The target was a GNAT family N-acetyltransferase from the Terrabacteria group.

Target sequence: MLENIIPDRCFMLLTDDSGTVLACGLGVLEGEYLGLFNIVTQEKFRNQGYGAKLIKNLLHWGKENGAKNSYL

Starting minibinder sequence: MRIYGLVERDDGTIEILRPFASKREARRLFRQMARAFRRQARRSGAASARAARAEAELDSLIRRAIARGYIDEDDVDEDDDDFAAADPIFLIQ

Predicted starting complex, target first:
């Protein structure tokens, strides 16, 4: 059956151990390509690497689900 | 640090990437994400339409997750955190 036209979507967020949201974003997997969108950090947490950490985890999710390439 | 995720598969299946401490916590976390996308849509010129679409899609997914019992529908606490636009990060493989 042809089911590969509609992309999988991962809405991901990063928290500290107390449950404070540090960053969030969206991964969209189409075939072997993972698109990364809407990467957001809280203003008070900017420039502390949380966006990069979130992106790393989205890339991992994409790889686990068949992505071979990614783009932002 | 912890990673949480709501995944919608191409057949409409909903997956949770990490068990939550409670359904109430799940609702709080993903509602904060939806609000962050809404703020991004208001504040980002070129990315505004994409952020608005992401918010709408996430709101729809949250409602469906509530209907399927993954998230508690009665847990309403609307704290507004001010999210900055994402740092520009370009990662290849």
């Amino acid at each position: 059956m042809l089911e590969n036209i509609i992309p999988d979507r991962c809405f991901m967020l990063l928290t500290d151990d107390s449950g404070t949201v540090l960053a969030c974003g969206l991964g969209v997997l189409e075939g072997e390509y993972l698109g990364l969108f809407n990467i957001v950090t809280q203003e008070k947490f900017r420039n502390q690497g949380y966006g990069a950490k979130l992106i790393k985890n989205l890339l991992h999710w994409g790889k686990e689900n068949g992505a071979k390439n990614s783009y932002l | 640090m912890r990673i949480y995720g709501l995944v919608e598969r191409d057949d409409g299946t909903i997956e949770i990437l990490r068990p939550f401490a409670s359904k109430r916590e799940a609702r709080r976390l993903f509602r904060q994400m939806a609000r962050a996308f809404r703020r991004q849509a208001r504040r980002s010129g070129a990315a505004s339409a994409r952020a608005a679409r992401a918010e709408a899609e996430l709101d729809s997914l949250i409602r469906r997750a509530i209907a399927r019992g993954y998230i508690d529908e009665d847990d309403v606490d609307e704290d507004d955190d001010d999210f900055a636009a994402a740092d520009p990060i370009f990662l290849i493989q």

All structures and binding outcomes described here were predicted by computation, and none was measured.

## Round 1: A54R+D87H

A54R+D87H was expected to hurt binding. In the binder's second helix, A54 had only grazed target F11, L26 and N38, whereas arginine lay against L26 and N38 without forming a salt bridge. Loop position 87 stayed clear of the target. A long, charged side chain may have suited this partly hydrophobic patch poorly, and the starting sequence remained the working design.

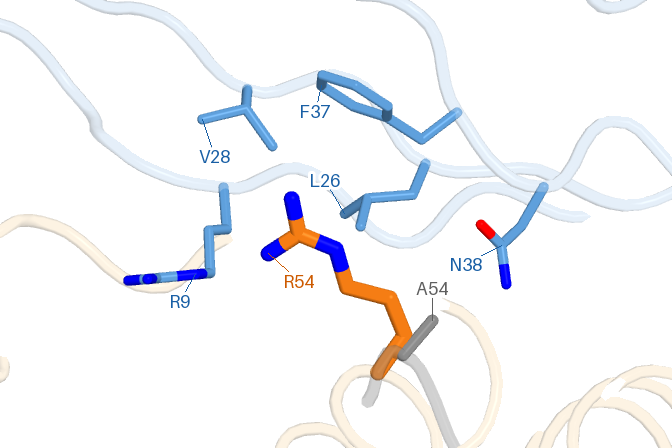
A54R near target L26 and N38, with the old side chain gray, the new one orange and target residues blue. The close-ups each come from a single predicted structure, whose polar contacts are dashed; the discussion ignores those that don't recur across predictions.

## Round 2: D10G+D77E

D10G+D77E gave a better predicted binder and became the working design. Binder D10, in the loop after the first strand, had placed its negative charge close to target D8. Glycine removed that charge while keeping the backbone hydrogen bond to D8. Position 77 made no lasting contact, so relief of repulsion was the likelier explanation, although neither replacement was tested alone.

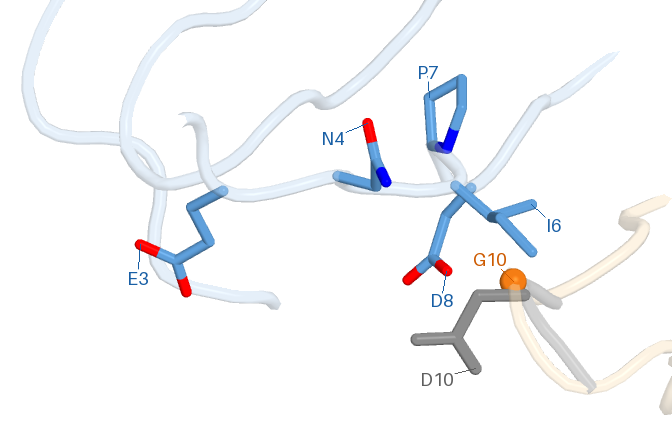
D10G beside target I6, P7 and D8.

## Round 3: F37L+R64Y

With F37L+R64Y, binding was expected to suffer greatly, and the pair was dropped. Binder F37, in the first helix, had covered target F11, G25, N38 and V40, but leucine reached only F11 and N38. Binder Y4 and F30 also lost their packing against target L13. Since position 64 remained outside the interface, the result suggested that this patch needed the broad aromatic ring.

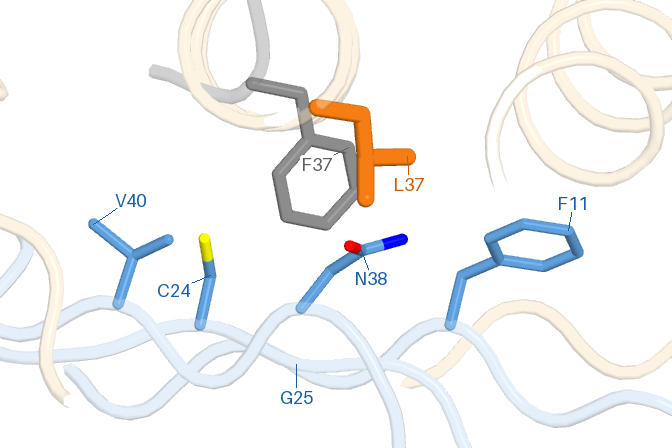
F37L among target F11, G25, N38 and V40.

## Round 4: Y4I+M33I

Y4I+M33I produced a far poorer predicted binder and was not kept. On the binder's first strand, isoleucine preserved the backbone hydrogen bond to target L13 but lost tyrosine's side-chain contacts with L13 and T15. In the first helix, I33 touched target L13, V21 and C24 but gave up F11 and M12, perhaps because it was shorter and stiffer than methionine. Either loss could have contributed.

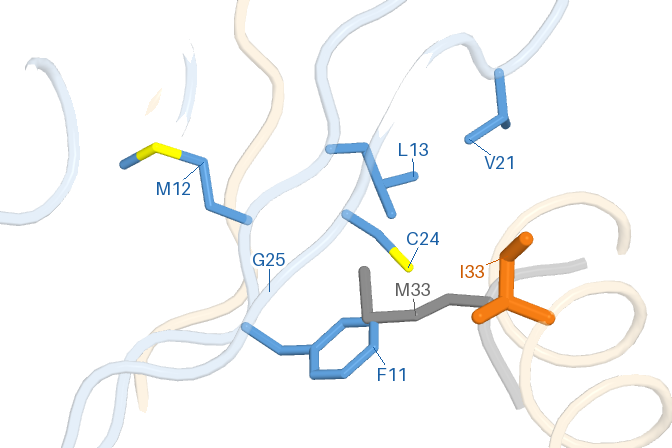
M33I near target F11, M12, L13, V21 and C24.

## Round 5: L58K+F83I

The pair L58K+F83I was expected to hurt badly, so the working design stood. Binder L58, in the second helix, had rested against target F11, and F83, in the long terminal loop, against target V21, T41 and Q42. Neither new residue held a contact. The damage plausibly came from stripping hydrophobic cover from one or both sites.

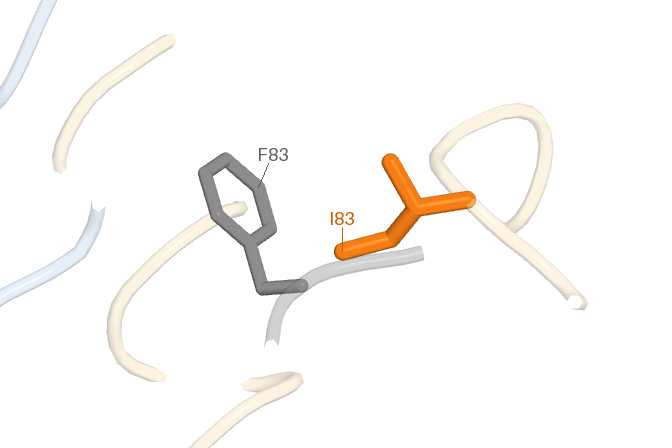
F83I with the old binder overlaid on the new pose and no target residue near enough to show.

## Round 6: E8D+L91V

E8D+L91V was expected to help and was carried forward. On the first strand, the shorter D8 kept its backbone hydrogen bond to target R9 but lost the salt bridge. Near the binder's C-terminus, L91 had touched target I55, whereas V91 formed a backbone hydrogen bond with T41 and contacted E43 and R46. Valine favors extended backbones and may have helped the tail pair with the target, though its effect was not isolated.

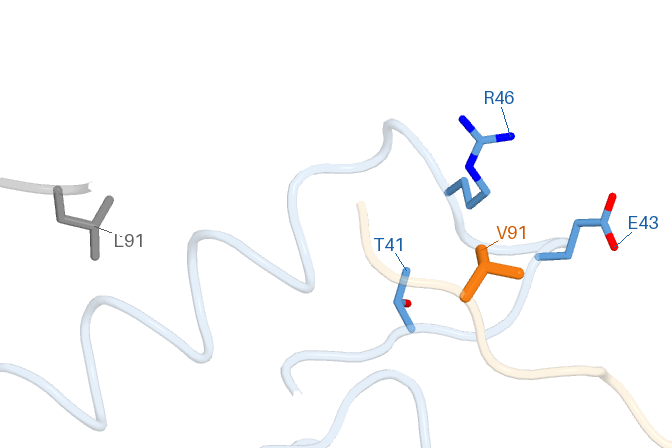
L91V near target T41, E43 and R46, with the old binder overlaid on the new pose.

## Round 7: L29V+Q93N

The L29V+Q93N variant was a poorer predicted binder and was set aside. In the first helix, V29 retained leucine's contact with target L13 and added V21. The binder's terminal Q93 had brushed target T41, G51 and A52, which asparagine no longer did. These small differences did not clearly explain the decline.

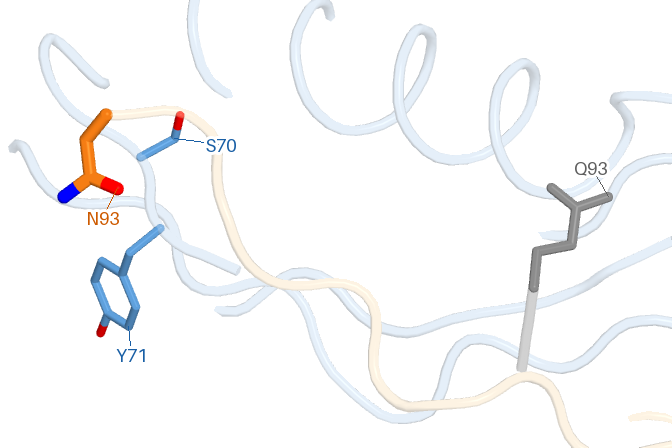
Q93N with target S70 and Y71, the old binder overlaid on the new pose.

## Round 8: M33F+L58K

M33F+L58K was expected to hurt severely and was discarded. Binder F33 kept target F11, L13 and C24 but lost M12, and K58 again failed to contact F11. The binder shifted, with its Y4 and F30 losing their packing against target L13. A second large decline with L58K pointed toward the lysine, although the rigid ring at position 33 might also have fitted badly.

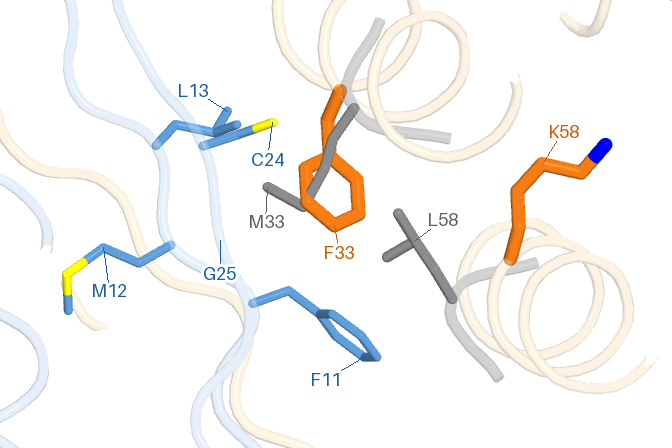
M33F+L58K around target F11, M12, L13 and C24.

## Round 9: I3V+Y4E

Predicted binding was about the same with I3V+Y4E, and the working design was retained. On the first strand, V3 kept target M12 and N57 but lost L14. Binder E4 preserved both backbone pairing and side-chain contact with target L13, losing T15. Tyrosine therefore appeared dispensable, which made M33I the stronger suspect in round 4.

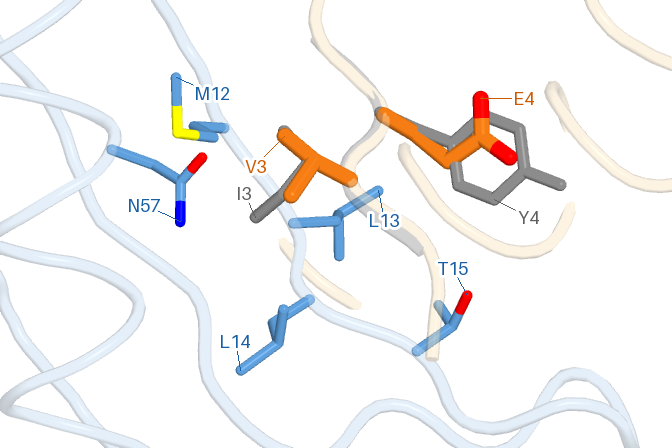
I3V+Y4E alongside target M12, L13, L14, T15 and N57.

## Round 10: A36M+I92L

A36M+I92L was expected neither to help nor to hurt appreciably, and was not adopted. Where binder A36 in the first helix had skimmed target C24 and V40, methionine lay against both and reached V21. In the tail, L92 replaced faint contacts with a backbone hydrogen bond to target I39 and packing against I39 and G51. The added contacts brought no evident predicted benefit.

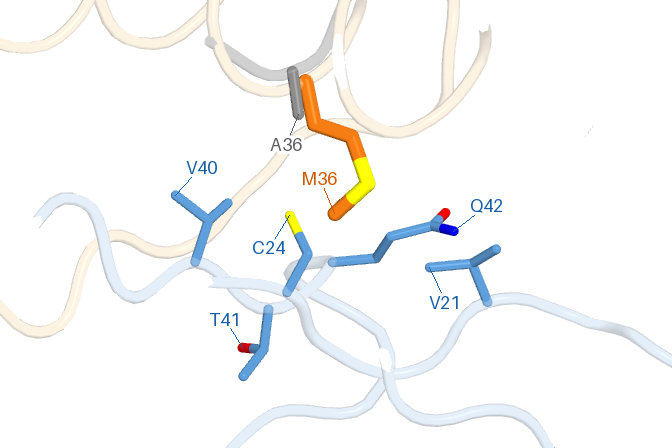
A36M near target V21, C24 and V40.

## Round 11: I3L+D8F

I3L+D8F yielded a much poorer predicted binder and was rejected. Binder L3 touched target M12, L14 and N57 just as isoleucine had, and F8 kept the backbone hydrogen bond to target R9. The contacts thus offered no explanation. Exchanging an acid for a large hydrophobic ring near that arginine was one possible cause.

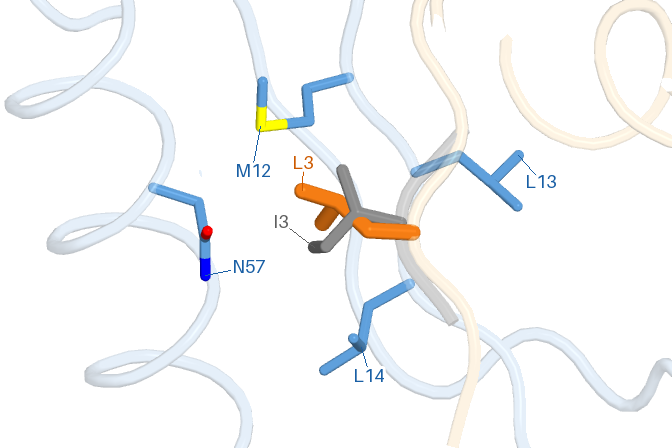
I3L beside target M12, L14 and N57.

## Round 12: L6E+Q93I

A large loss of predicted binding followed L6E+Q93I, leaving the working design unchanged. Binder E6 maintained the strand's backbone hydrogen bond to target F11, and the terminal I93 gained contact with target I39. However, binder F30 and M33 both lost target L13, and M33 also lost M12. A charge introduced beside this hydrophobic cluster may have disturbed the seating of the first helix.

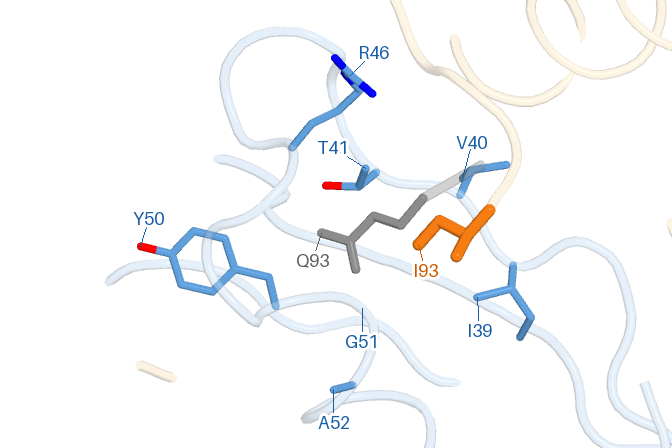
Q93I near target I39, V40 and T41.

## Round 13: R2Q+I89L

R2Q+I89L left predicted binding essentially level and was not retained. At the start of the first strand, Q2 kept the backbone pairing with target T15 and traded arginine's salt bridge to D17 for hydrogen bonds to T15 and D17. In the tail, L89 lost the backbone hydrogen bond that I89 had made with target E43. Either the lost interactions mattered little or the new ones compensated.

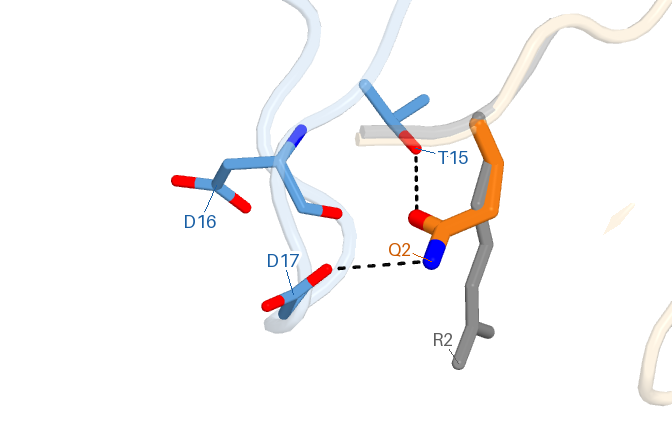
R2Q next to target T15, D16 and D17.

## Round 14: R2E+E57D

The R2E+E57D variant was a comparable predicted binder and did not displace the working design. Binder E2 still paired with target T15 through its backbone, although it now brought a like charge near D17. In the second helix, D57 kept the salt bridge to target R9 with less packing. Tolerance of the charge reversal suggested that position 2 contributed mainly through its backbone.

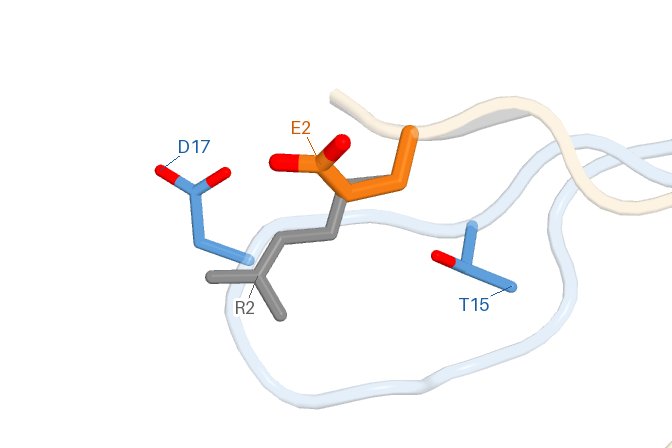
R2E facing target T15 and D17.

## Round 15: R9P+A51G

R9P+A51G was expected to hurt, and the pair was abandoned. Binder R9, at the end of the first strand, had formed a salt bridge with target D8 and a hydrogen bond with N65. Proline made neither, and neighboring G10 lost its backbone hydrogen bond to D8. Position 51 in the second helix only grazed target N38 before and after, so the lost polar contacts were the likelier cause.

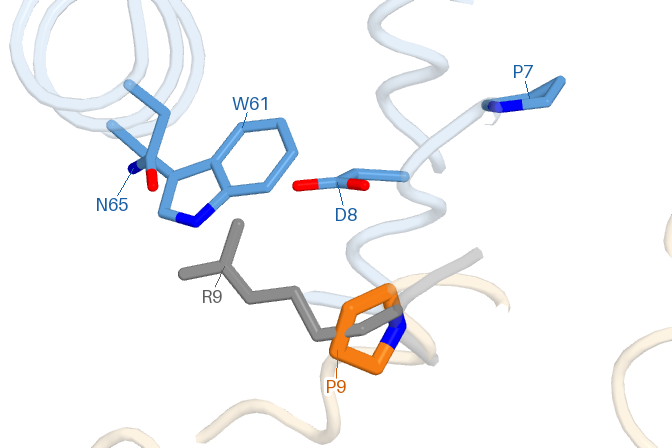
R9P near target P7, D8 and N65.

## Round 16: F30R+I92T

Introducing F30R+I92T made a far poorer predicted binder, which was not pursued. Binder F30, in the first helix, had rested against target L13, a contact arginine did not sustain. In the tail, T92 gained a backbone hydrogen bond to target I39, as L92 had in round 10 without evident harm. Exchanging the hydrophobic ring for a charge was therefore the more probable source of damage.

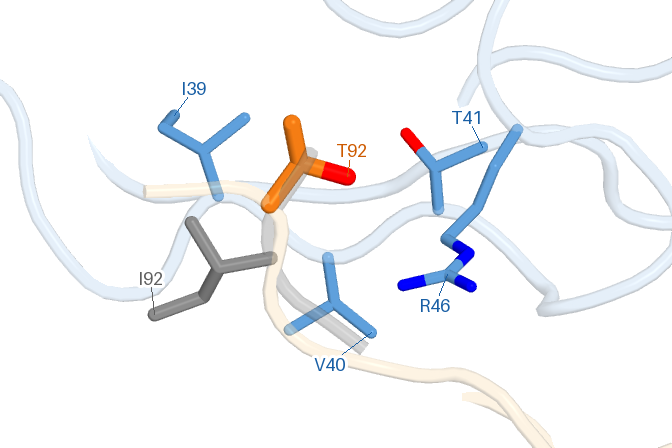
I92T near target I39, V40 and T41.

## Round 17: R2S+E25T

Little change in binding was expected from R2S+E25T, and the working design was kept. Binder S2 lost the salt bridge to target D17 but preserved backbone pairing with T15. In the first helix, T25 gave up only a marginal contact with target G19. The salt bridge at position 2 again appeared unnecessary.

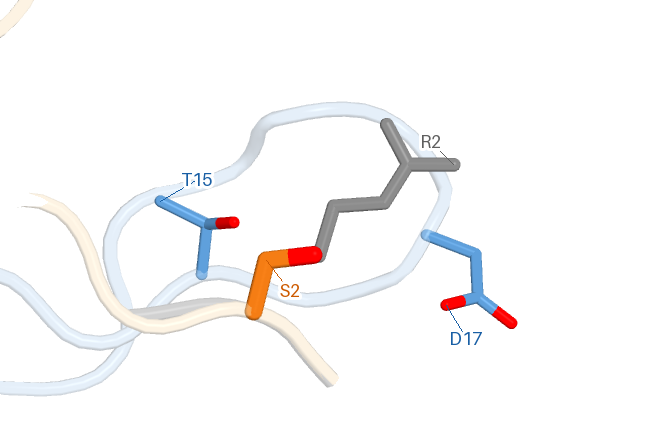
R2S beside target T15 and D17.

## Round 18: V7R+L58Y

V7R+L58Y was expected to hurt greatly and was not carried forward. On the first strand, V7 had nestled against target C10 and W61. Arginine kept W61, lost C10 and took over the interactions with target D8 and N65, which binder R9 then lost. Binder Y58 still touched target F11, though with greater bulk and a polar hydroxyl. Competition between the arginines or a poor tyrosine fit could each have contributed.

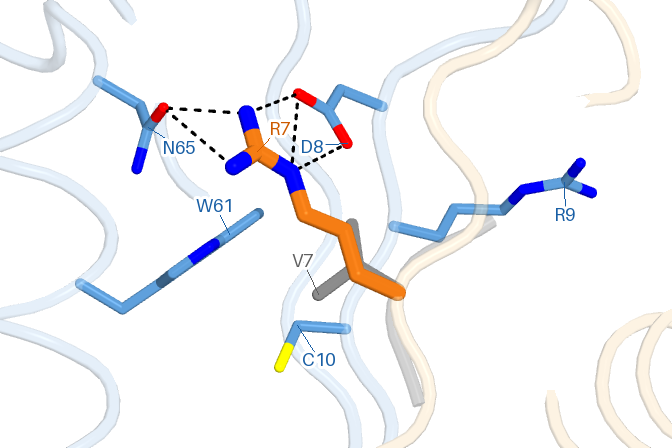
V7R among target D8, C10, W61 and N65.

## Final design and target preferences

The best design overall came from round 6 and carried E8D+D10G+D77E+L91V. It was a better predicted binder than the starting design, with a confidently modelled interface.

Final sequence: MRIYGLVDRGDGTIEILRPFASKREARRLFRQMARAFRRQARRSGAASARAARAEAELDSLIRRAIARGYIDEDDVEEDDDDFAAADPIFVIQ

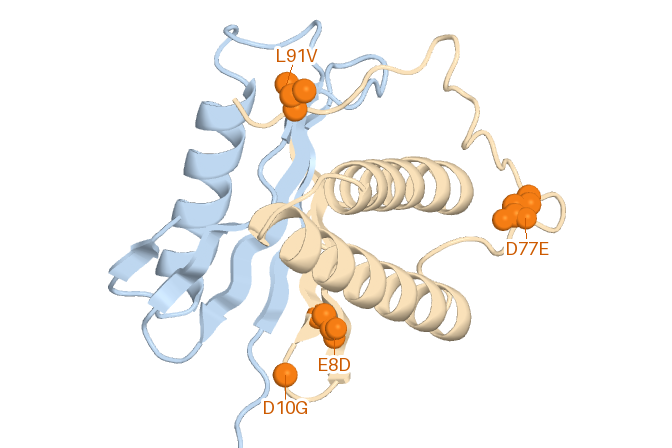
The final complex, with the target pale blue, the binder pale orange and side chains that differ from the start as orange spheres.

Because replacements were always paired, preferences at single positions remained inferences. The predictions favored a binder strand whose positions 2, 4, 6 and 8 paired through the backbone with target T15, L13, F11 and R9. Position 2 accepted varied polar side chains, and position 4 accepted glutamate. Branched hydrophobic residues suited positions 3 and 7, facing target M12 and W61 respectively. Near target D8, the predictions favored arginine at 9 and an uncharged glycine at 10.

Over the hydrophobic surface around target F11 and L13, they favored phenylalanine at binder positions 30 and 37, flexible methionine at 33 and leucine at 58. An acid at 57 complemented target R9, and the preferred tail ran along target T41 to E43, with valine at 91.

The predictions argued against new charges at binder positions 6, 7, 30 and 58, a smaller side chain at 37, an aromatic ring at 8 and proline at 9. Extra contacts at the periphery did not make up for changes in the hydrophobic center.